Q: The target is a DUF4180 domain-containing protein from Shinella kummerowiae.

Target sequence: MDWIDMGGTKVLLLPVKGPQITTEADGNDVIGEAFSVEAELIAIPVERLGSSFLRLETRLAGTIFQKFVNYHLRCAIIGDIAPLLEGSKALRDFVRETNKGRSIWFVDDLDGLRAKLAREKA

Starting minibinder: NSASRGGESAEEVLERILRQLDNLKKLARRIKRRGHLDEESADKLFFIARYIIKLAEENGAEDAIAAAYDVVAELLRFFRSQ

A: All structures and binding effects here are computed predictions, not laboratory measurements.

Q: Which direction does binding move with lysine in place of the binder's Arg16?

A: Sharply downward, by prediction. Arginine forms salt bridges with target Asp26 and Asp29 and hydrogen-bonds to Ala25's backbone. The shorter lysine reaches only Asp29.

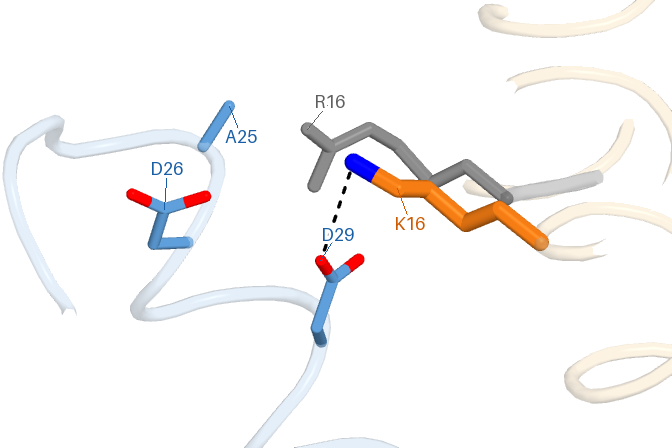
Lysine (orange) in place of Arg16 (gray), beside target Ala25, Asp26 and Asp29 (blue). In every panel, a dashed line is a polar contact in that particular model; the description keeps to bonds found in a majority of the models.

Q: Is phenylalanine in place of Leu27, methionine in place of Tyr51 and arginine in place of Ala61 a gain or a loss?

A: A large predicted loss. Met51 lacks tyrosine's hydrogen bonds to target Ala25 and Asp29, Phe27 adds contact with target Ser36, and Arg61 finds no steady partner. Their effects cannot be separated.

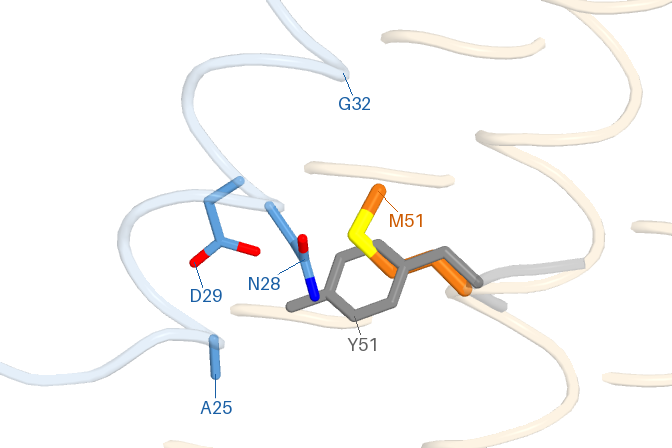
Methionine in place of Tyr51, beside target Ala25, Asn28 and Asp29.

Q: True or false: methionine in place of Lys44, leucine in place of Phe47 and valine in place of Tyr51 would boost affinity.

A: False; predicted affinity plunges, and no reliable complex emerges. Both original rings rest against target Asn28, so shrinking them may hollow out the interface.

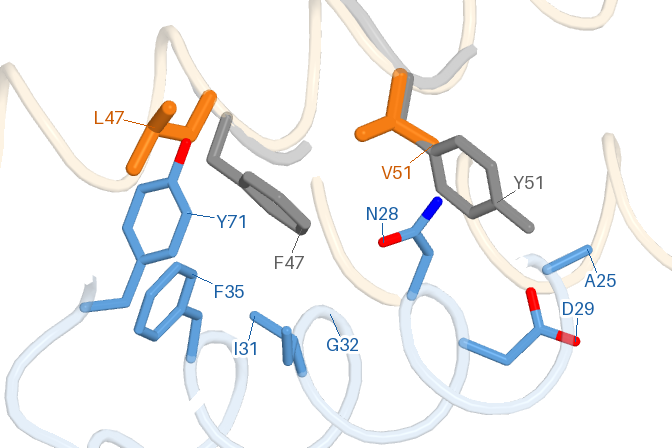
Leucine and valine in place of Phe47 and Tyr51, overlaid on the earlier pose near target Asn28 and Phe35.

Q: Where does binding go with phenylalanine in place of Leu27, histidine in place of Arg30 and lysine in place of Asp43?

A: Upward, in the model. Phe27 meets target Phe35, where leucine met Glu38. His30 hydrogen-bonds to target Ser36 and Glu38, possibly easing arginine's repulsion from target Lys10. Lys43 newly reaches target Asn70 and Tyr71. The credit belongs to the set, and this mutant becomes the template for further mutations.

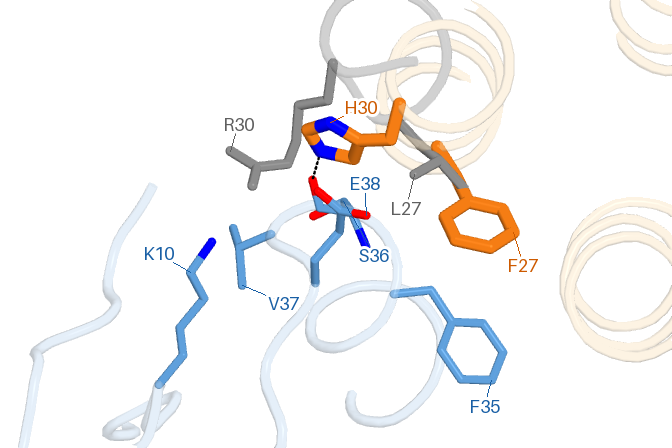
Histidine and phenylalanine in place of Arg30 and Leu27, beside target Phe35, Ser36 and Glu38.

Q: Gain or loss: tryptophan in place of Arg34, threonine in place of Glu40 and aspartate in place of Tyr51?

A: A heavy predicted loss, with no dependable pose. Arg34's salt bridge to target Glu38 is removed, and Asp51 may repel target Asp29.

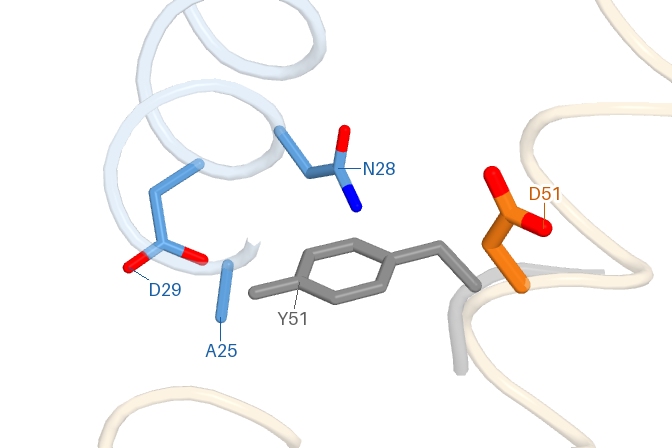
Aspartate in place of Tyr51, overlaid on the template's pose near target Asn28 and Asp29.

Q: True or false: glutamine in place of Arg16, glutamate in place of Lys26 and aspartate in place of Glu40 would strengthen binding.

A: False; computed affinity falls steeply, and the binder's placement is uncertain. Glutamine cannot form Arg16's salt bridges, and extra negative charge probably suits this acidic surface poorly.

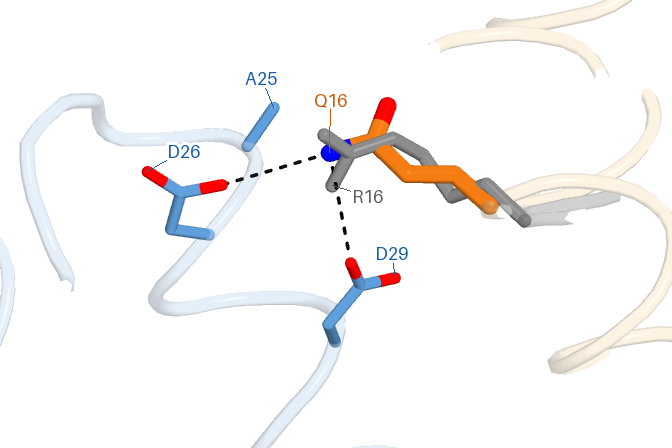
Glutamine in place of Arg16, beside target Asp26 and Asp29.

Q: Which way does binding move with valine in place of Glu40?

A: Upward, as modelled, so Val40 joins the template. Glutamate lies against target His72, which valine only grazes. The contacts don't explain the gain, though shedding negative charge may help.

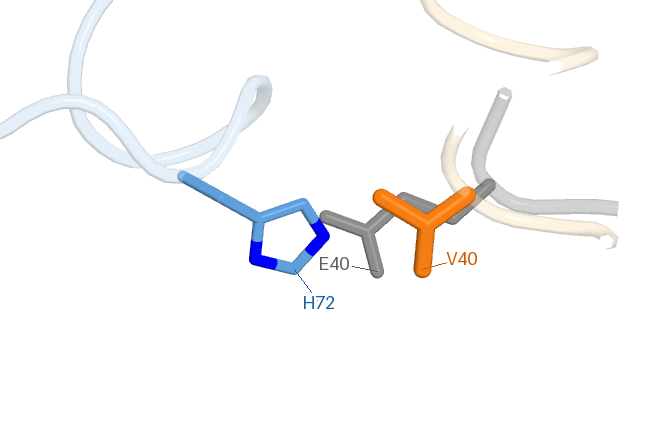
Valine in place of Glu40, beside target His72.

Q: Is tyrosine in place of Phe47 a gain or a loss?

A: A large predicted loss. The ring still meets target Asn28, Ile31, Phe35 and Tyr71, gaining a hydrogen bond to Asn28 but losing Lys67. Burying a hydroxyl in this largely nonpolar patch may cost more than that bond repays.

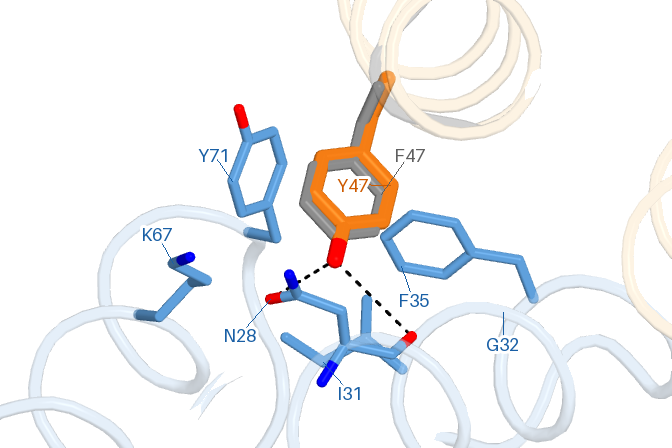
Tyrosine in place of Phe47, among target Asn28, Ile31, Phe35, Lys67 and Tyr71.

Q: True or false: aspartate in place of Gln20, tyrosine in place of Phe27 and phenylalanine in place of Lys44 would raise affinity.

A: False; predicted affinity drops sharply, without a trustworthy pose. Gln20 hydrogen-bonds to target Asp29's backbone, where another acid may be unwelcome. The other mutations could disturb packing around target Phe35.

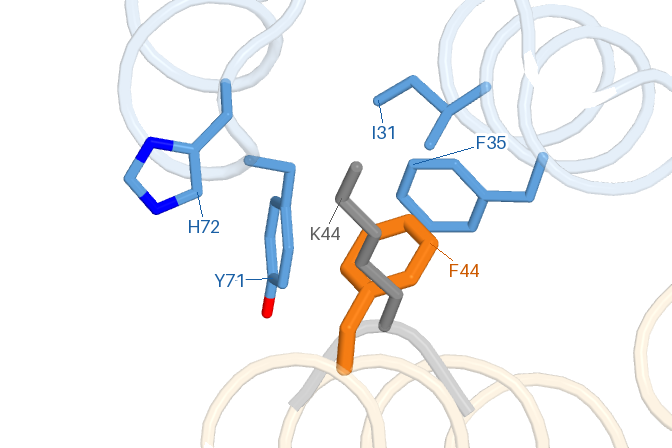
Phenylalanine in place of Lys44, overlaid on the template's pose near target Phe35 and Tyr71.

Q: Which direction does binding take with only methionine in place of Tyr51?

A: Downward, by prediction. Methionine still touches target Asn28 but loses the hydrogen bonds to Ala25's backbone and Asp29, suggesting that tyrosine supplies more than bulk.

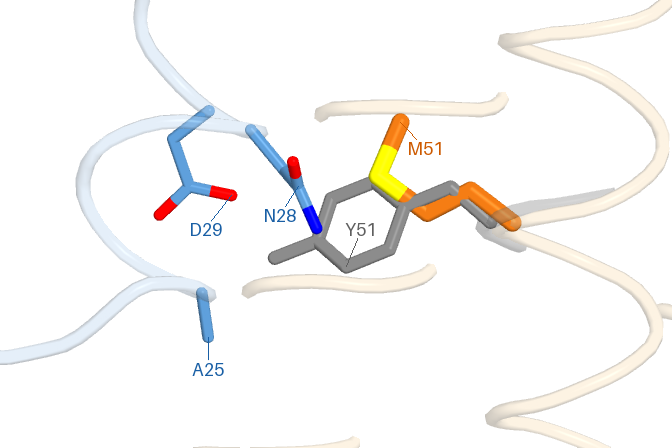
Methionine in place of Tyr51, beside target Ala25, Asn28 and Asp29.

Q: Is tyrosine in place of Arg50 a gain or a loss?

A: Seemingly neither; the prediction is a wash. Arginine merely brushes target Tyr71 and tyrosine makes no lasting contact. The template keeps Arg50.

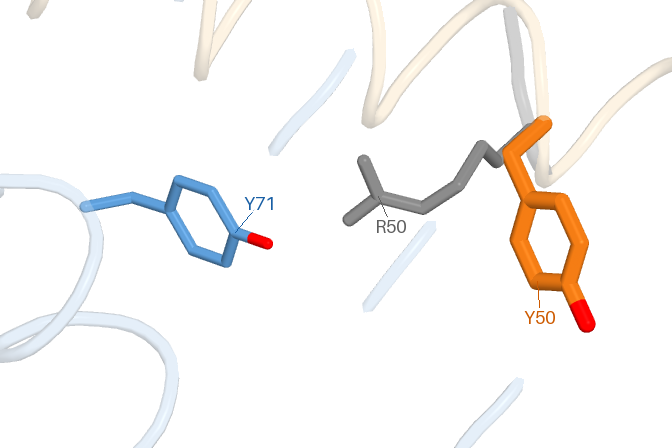
Tyrosine in place of Arg50, with target Tyr71.

Q: True or false: alanine in place of Arg34, arginine in place of Lys44 and tryptophan in place of Tyr51 would boost affinity.

A: False; modelled affinity goes down. Arg44 gains hydrogen bonds to the backbone of target Tyr71 and His72, but Trp51 loses the one to target Ala25. Salt bridges from binder positions 34 and 16 to target Glu38 and Asp26 also disappear.

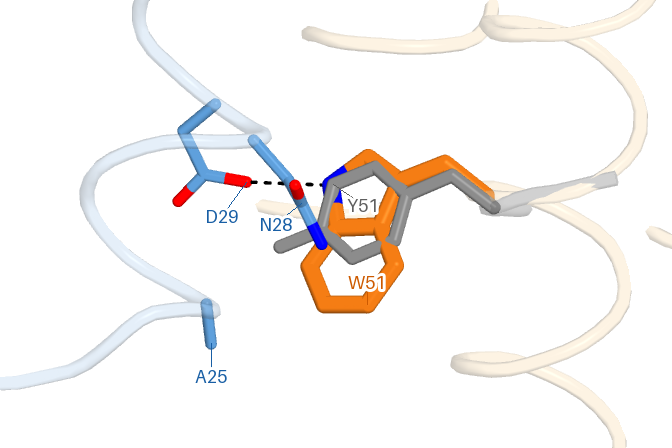
Tryptophan in place of Tyr51, beside target Ala25, Asn28 and Asp29.

Q: Where does binding go with methionine in place of Gln20, arginine in place of Phe27 and tryptophan in place of Tyr51?

A: Far downward in the prediction, which settles on no clear arrangement. Losing Gln20's hydrogen bond and Phe27's aromatic contact with target Phe35 may contribute.

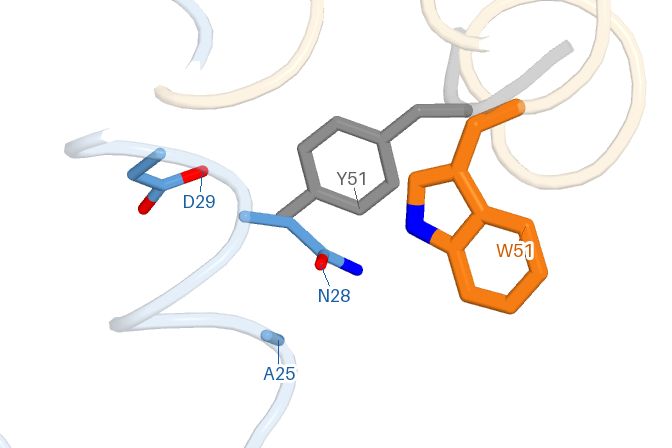
Tryptophan in place of Tyr51, overlaid on the template's pose near target Ala25 and Asp29.

Q: Gain or loss: leucine in place of Asn23, isoleucine in place of Phe27 and tryptophan in place of Arg50?

A: A large computed loss, and the binder shifts. Leu23 keeps asparagine's packing but cannot hydrogen-bond to target Ser36. Ile27 scarcely reaches target Phe35, and Trp50 only skims target Asn28.

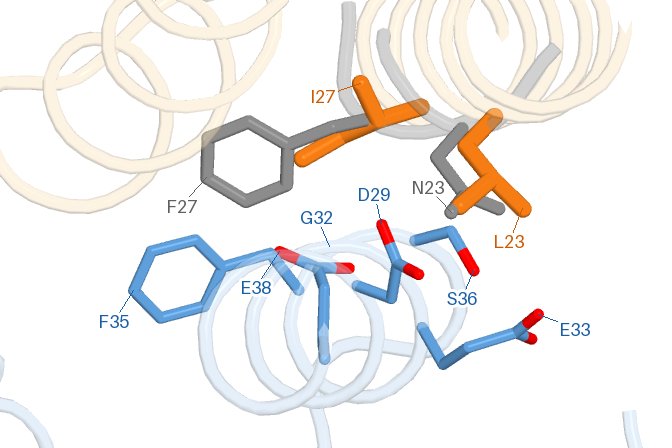
Leucine and isoleucine in place of Asn23 and Phe27, beside target Gly32, Phe35 and Ser36.

Q: True or false: lysine in place of Arg16, leucine in place of Phe27 and phenylalanine in place of His30 would improve binding.

A: False; expected affinity falls a long way. Lys16 retains the salt bridges this time, but Leu27 hardly meets target Phe35, and Phe30 gives up the hydrogen bond to target Ser36's backbone.

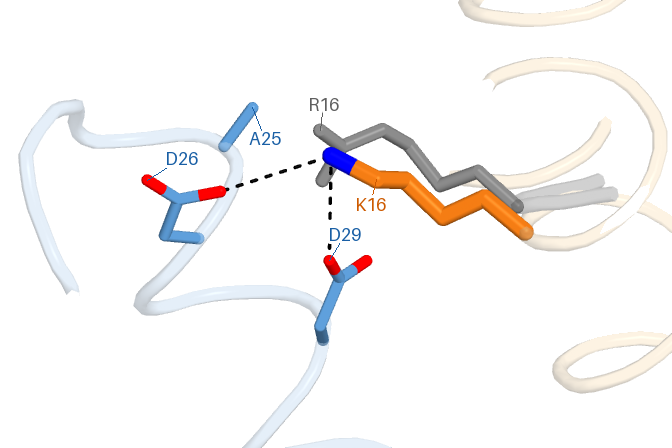
Lysine in place of Arg16, beside target Asp26 and Asp29.

Q: Which direction does binding move with leucine in place of Ile48?

A: Upward, by prediction, and the template takes it. Leucine keeps the contact with target Phe35 and adds Gly32. Branching farther from the backbone may let it fill the space over that glycine.

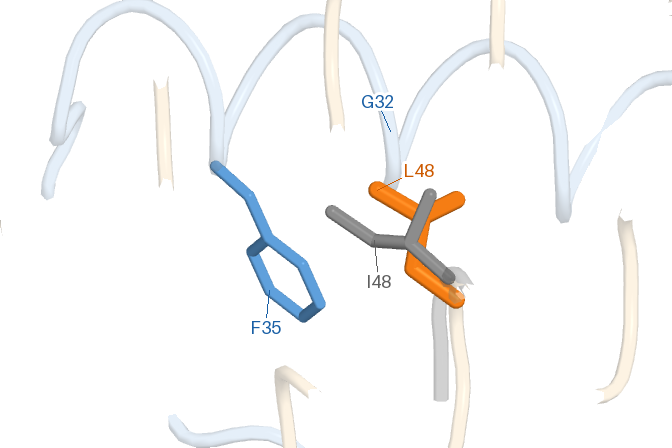
Leucine in place of Ile48, beside target Gly32 and Phe35.

Q: Which design is best overall?

A: The one carrying Phe27, His30, Val40, Lys43 and Leu48, predicted to bind far better than the start: NSASRGGESAEEVLERILRQLDNLKKFARHIKRRGHLDEVSAKKLFFLARYIIKLAEENGAEDAIAAAYDVVAELLRFFRSQ

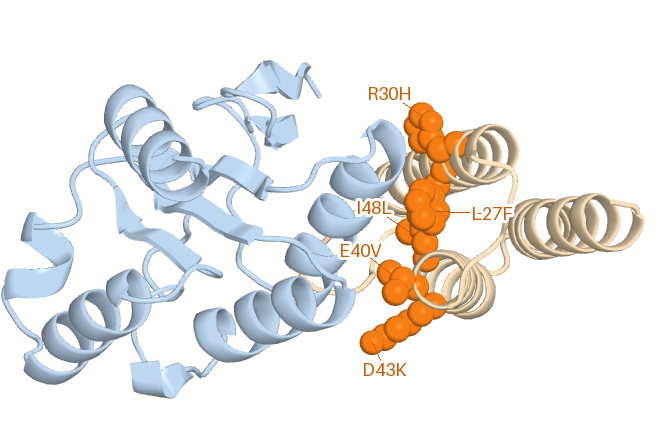
The final complex, with the target pale blue, the binder pale orange and mutated side chains as orange spheres.

Q: What does this target want from a binder?

A: The predictions favor a nonpolar center, with binder Phe27, Phe47 and Leu48 around target Phe35. Beside it they prefer tyrosine at binder position 51, packing against target Asn28 while hydrogen-bonding to Ala25 and Asp29.

Around that center, they favor positive charges facing acids: binder Arg16 with target Asp26 and Asp29, and binder Arg34 with target Glu38. Binder Gln20, Asn23, His30 and Lys43 supply hydrogen bonds, though these positions, like 27 and 34, change only in combinations. Valine is preferred over glutamate at binder position 40.

The predictions argue against adding acids to the binder's contact face, putting a hydroxyl on Phe47, shortening Arg16, or replacing Phe27 or Tyr51.